The starting design is an antibody Fv directed at an HTH gntR-type domain-containing protein from Pseudomonadota. All structures and binding effects described here are computed, not measured.

Target: MADDKTSEPMGPATASERVYREIKRLLMEEYWPRGTHLHPGKIAEMLSITKSSTAVREALYRLLGEGMVAHMEGRGFYVP

Starting design: VH: EVQLVESGGGLVQPGGSLRLSCAASGFNILVHPMHWVRQAPGKGLEWVASINGLDDSTYYADSVKGRFTISADTSKNTAYLQMNSLRAEDTAVYYCARFTPPKAREQRAYWGQGTLVTVSS VL: DIQMTQSPSSLSASVGDRVTITCRASQSISNYLAWYQQKPGKAPKLLIYSASKLQSGVPSRFSGSRSGTDFTLTISSLQPEDFATYYCQQTYDSIILTFGQGTKVEIK

Numbering is sequential along each chain. The heavy chain (HC) supplies most of the interface. CDR-H1 rests on target Y31, E45 and M46, CDR-H2 meets target W32, T36, H37 and K42, and CDR-H3 lies against target E29 to Y31. From the light chain (LC), I95 leans on target P33.

## Step 1

Given H to F at HC position 32 and I to V at LC position 95, the model expects improved binding. The new residues keep their predecessors' partners, target Y31 and P33 respectively, and HC L54 gains target I43. A less polar ring may suit the tyrosine, though neither replacement is tested alone. This variant becomes the parent sequence.

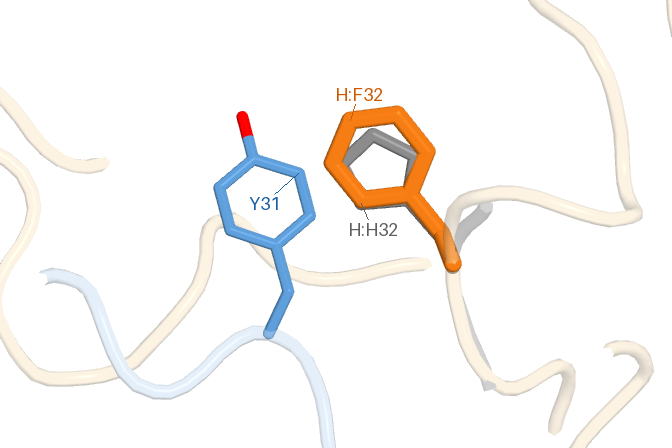
H to F at HC position 32 beside target Y31, with the old side chain gray, the new one orange and target residues blue. Each close-up shows one of several predicted models, with close polar atoms joined by dashes; some don't hold up in repeat predictions, and the text doesn't count them.

## Step 2

Judged against the parent sequence, S to N at LC position 94 leaves the predicted hold about the same. Serine grazes target P33, and asparagine only brushes E30, Y31 and P33, suggesting a peripheral position. The replacement is not kept.

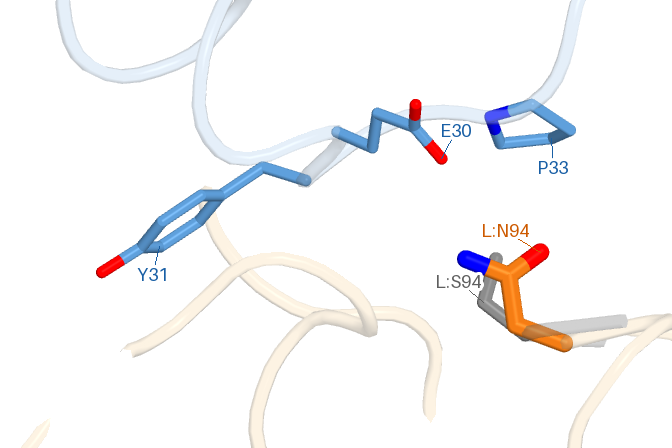
S to N at LC position 94, with target E30, Y31 and P33.

## Step 3

For HC replacements G to R at position 26, N to S at 52 and D to W at 56, predicted binding is sharply down. The variant cannot be placed reliably. In the parent sequence, which stays, HC N52 hydrogen-bonds to target T36 and HC D56 forms a salt bridge with target K42. Disturbing these polar pairings is a plausible cause.

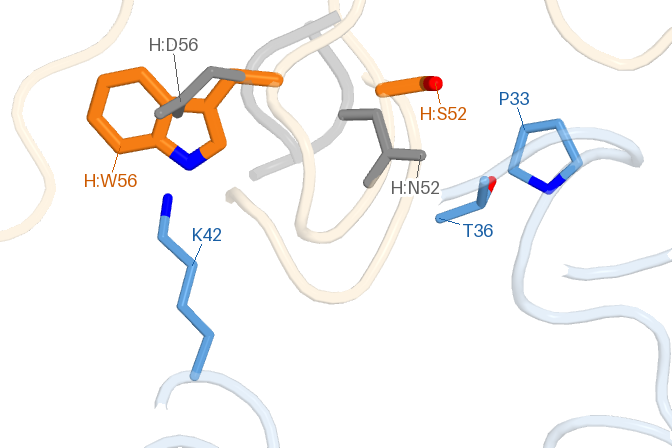
D to W at HC position 56 and N to S at 52, with target P33, T36 and K42.

## Step 4

Swapped into the parent sequence, G to A at HC position 53, S to G at LC position 30 and K to S at LC position 53 boost predicted binding. HC A53 keeps glycine's backbone hydrogen bond to target K42, while HC L54 loses its own. Framework HC T74 gains a hydrogen bond to target E45. Neither LC position makes steady contact, so alanine may be steadying CDR-H2, but its effect is not isolated. All three carry forward.

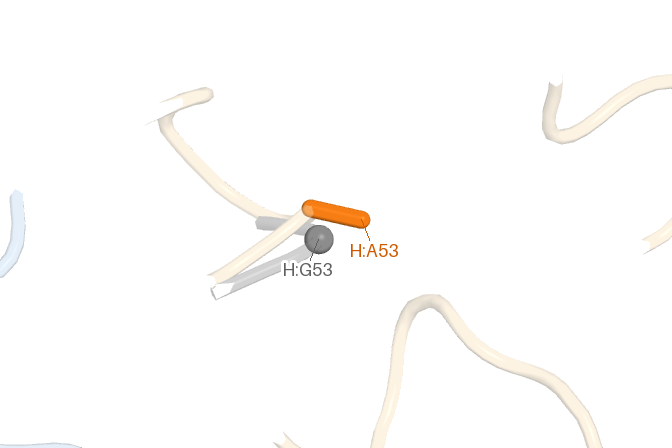
G to A at HC position 53, with no target residue close enough to be drawn.

## Step 5

Given A to G at HC position 53, S to K at LC position 53 and V to I at LC position 95, the model expects diminished binding. These reversions preserve the direct contacts with target K42 and P33, but the bond from HC T74 to target E45 disappears, which may contribute. The parent sequence stands.

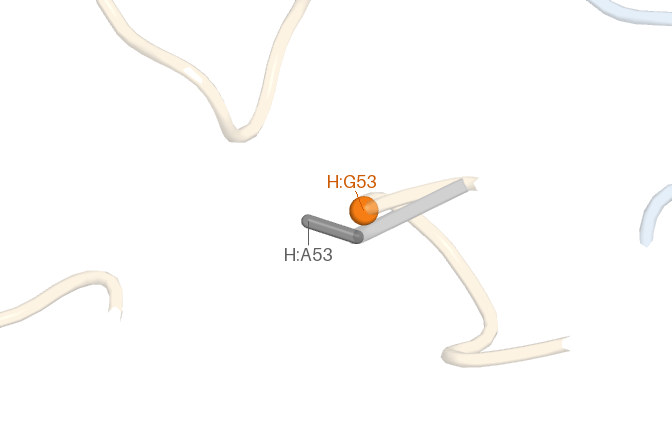
A to G at HC position 53, with no target residue near enough to show.

## Step 6

With L to I at HC position 30, L to Y at HC position 54 and Y to S at LC position 32, the predicted hold is far looser. No dependable binding arrangement emerges. In the retained parent sequence, HC L30 sits against target E45 and M46, and HC L54 against target W32 and K42. Reshaping either leucine could spoil the fit.

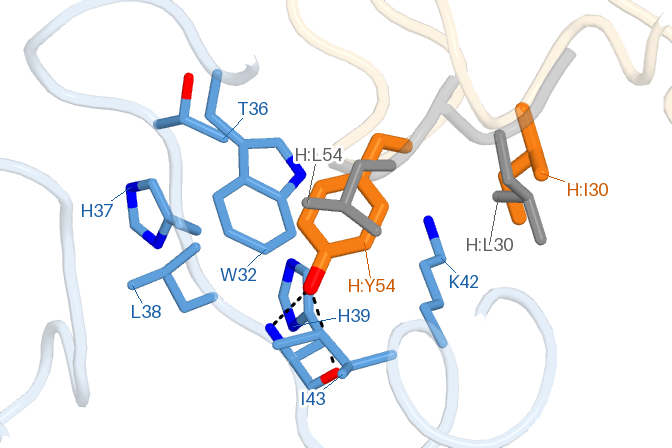
L to Y at HC position 54 and L to I at 30, with target residues including W32, K42 and I43.

## Step 7

For V to W at both HC position 31 and LC position 95, the prediction is much weaker binding. HC W31 keeps target Y31 and M46, adds L26 and L47, and hydrogen-bonds to the M46 backbone. LC W95 still meets target P33, but HC T74 loses target E45. The bulky rings may shift the Fv despite the added contact, and both are discarded.

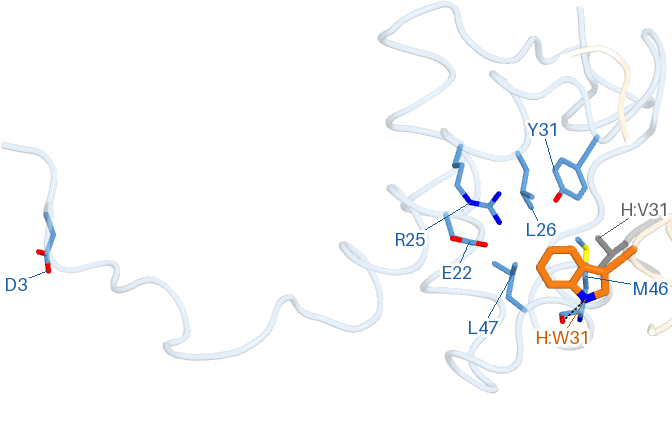
V to W at HC position 31, with target residues including L26, Y31, M46 and L47.

## Step 8

Introducing A to D at HC position 53 and D to H at 55 severely impairs predicted binding, leaving the variant's placement uncertain. HC D55 ordinarily nestles against target T36 and H37 and hydrogen-bonds to the H37 backbone. Histidine may not reproduce this, and aspartate may fit poorly where alanine's backbone bonds to target K42. Neither is kept.

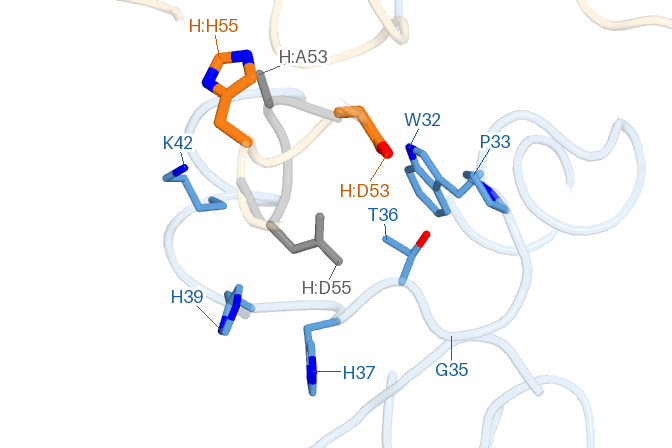
D to H at HC position 55 and A to D at 53, laid onto the earlier design's pose near target T36, H37 and K42.

## Step 9

Given L to F at HC position 54, R to N at HC position 98 and Y to W at LC position 32, the model expects greatly diminished binding. HC F54 reaches beyond target W32 and K42 to T36, L38, I43 and M46. However, CDR-H3 loses contacts with target E29 and E30, and LC V95 leaves target P33. HC position 98 makes no steady contact either way, but could support CDR-H3. The parent sequence remains.

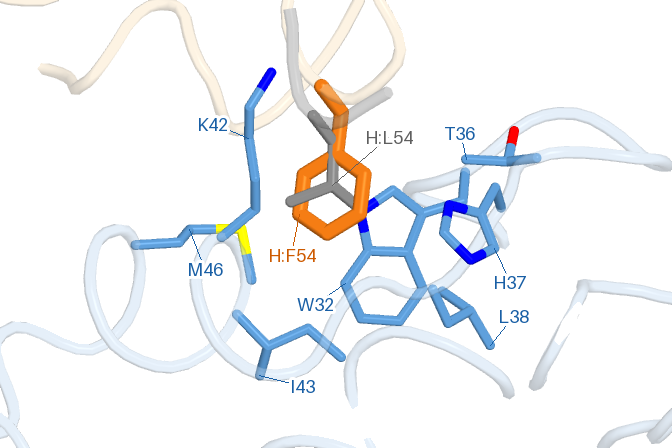
L to F at HC position 54, with target residues including W32, L38, K42 and M46.

## Step 10

Judged against the parent sequence, L to V at HC position 54 gives a far looser predicted hold. Leucine presses against target W32 and K42, whereas the shorter valine only skims them and their neighbors. This isolated replacement, together with the aromatic variants, suggests that leucine's reach and shape both matter. Leucine stays.

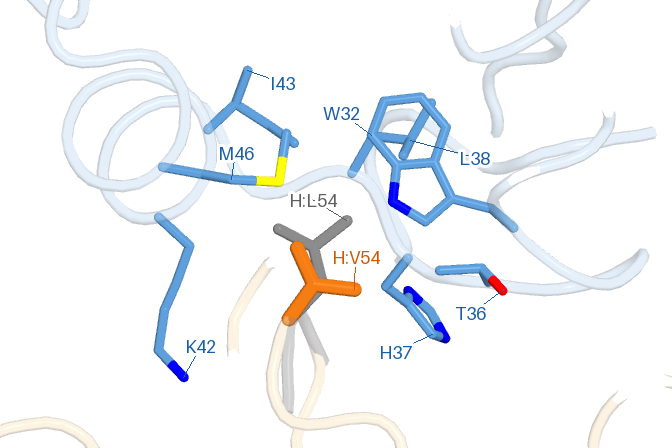
L to V at HC position 54, with target residues including W32, K42 and I43.

## Step 11

For F to N at HC position 27, predicted binding is up. Neither residue steadily touches the target, so the effect is probably indirect, through the shape of CDR-H1. HC N28 gains a hydrogen bond to the target M46 backbone, and HC P33 meets target P33. In CDR-H3, P101 gains target E29, while P102 loses target E30 and K103 loses a backbone bond to target E29. This variant becomes the parent sequence.

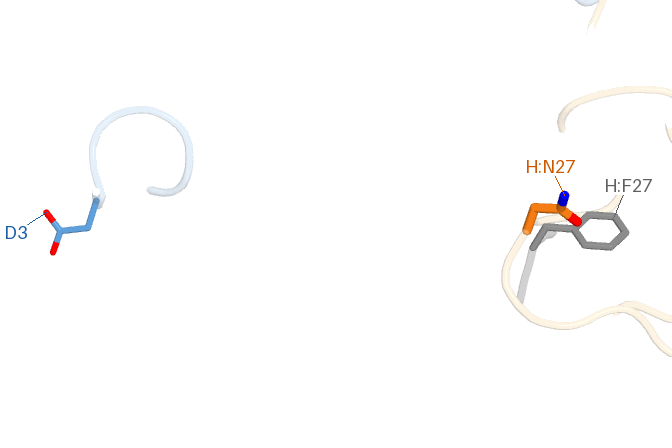
F to N at HC position 27, with target D3.

## Step 12

Swapped in together, HC replacements N to F at position 27, P to I at 33 and R to E at 108 leave predicted binding essentially unaltered. Isoleucine keeps the contact with target P33, and the other positions make no steady contact. CDR-H1 loses hydrogen bonds to target M46 and W32, and HC A104 replaces P101 against target E29. These contacts do not explain the level outcome. None of the replacements is kept.

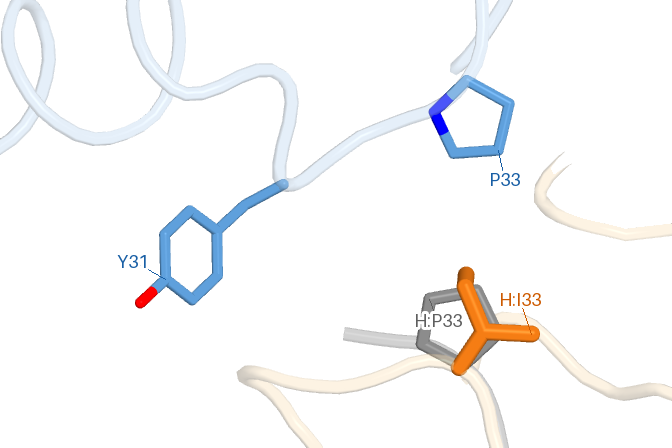
P to I at HC position 33, with target Y31 and P33.

## Step 13

Given P to R at HC position 101, the model expects little change in binding. Arginine forms a salt bridge with target E30 but gives up proline's contact with target E29 and Y31, apparently an even trade. Proline stays.

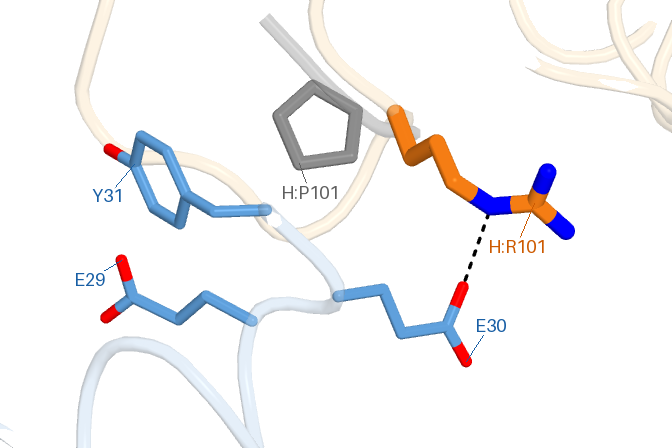
P to R at HC position 101, with target E29, E30 and Y31.

## Step 14

With HC replacements N to F at position 27, E to K at 106 and R to E at 108, the predicted hold is looser. None of these positions steadily touches the target, yet HC P33, P101 and A104 lose target P33, E29 and Y31 respectively, suggesting shifted loops. The parent sequence stands.

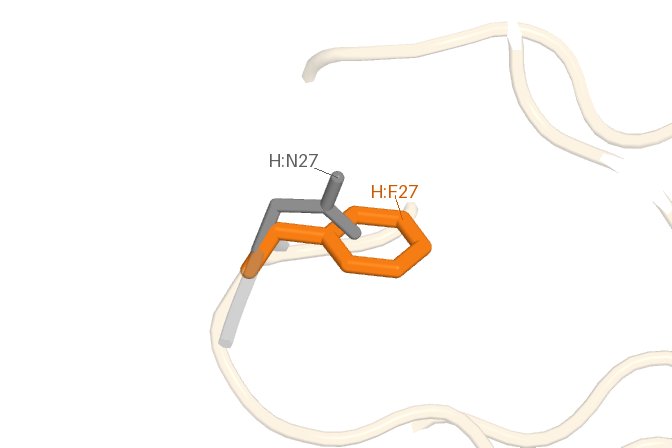
N to F at HC position 27, with no target residue close enough to be drawn.

## Step 15

For HC replacements V to Y at position 31, K to R at 103 and R to H at 105, predicted binding is down. Tyrosine adds target L26, and HC R103 preserves the salt bridge to target E30. HC H105 loses arginine's salt bridge to target E29, a likely cost despite easing the like-charge approach to target R25. The variant is set aside.

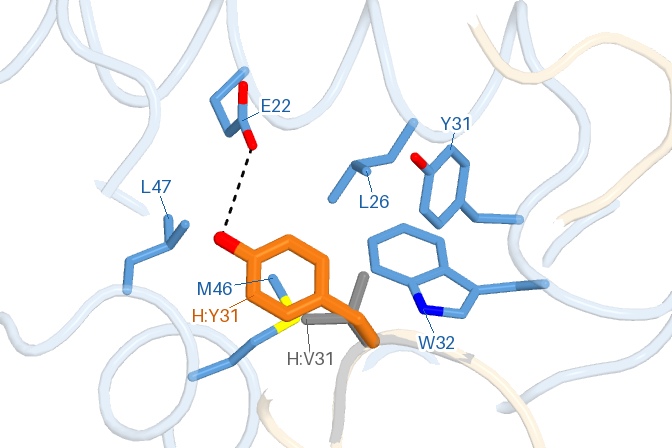
V to Y at HC position 31, with target residues including L26, Y31, W32 and M46.

## Final design and target preferences

The best design comes from step 11 and has a confidently modelled interface, with predicted binding far better than at the start. It carries HC N27, F32 and A53, and LC G30, S53 and V95.

Final design: VH: EVQLVESGGGLVQPGGSLRLSCAASGNNILVFPMHWVRQAPGKGLEWVASINALDDSTYYADSVKGRFTISADTSKNTAYLQMNSLRAEDTAVYYCARFTPPKAREQRAYWGQGTLVTVSS VL: DIQMTQSPSSLSASVGDRVTITCRASQSIGNYLAWYQQKPGKAPKLLIYSASSLQSGVPSRFSGSRSGTDFTLTISSLQPEDFATYYCQQTYDSVILTFGQGTKVEIK

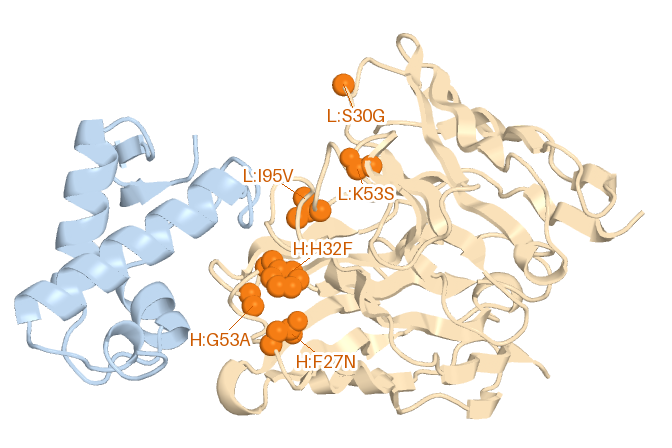
The final complex, with the target pale blue, the binder pale orange and side chains differing from the start as orange spheres.

The predictions favor moderately sized hydrophobic side chains at HC L30, V31 and L54, against target Y31, W32, K42, I43 and M46. Leucine at HC 54 and asparagine at the noncontacting HC 27 have the clearest support, from single replacements. The favored design also sets HC F32 against target Y31, keeps HC 53 small and places LC V95 on target P33.

Around these, the predictions favor retaining HC N52, D55 and D56 for target T36, H37 and K42, and the basic HC K103 and R105 for target E30 and E29. They disfavor shortening HC 54, and every variant with an aromatic at HC 31 or 54 fares worse despite any added contact, although other replacements accompany each.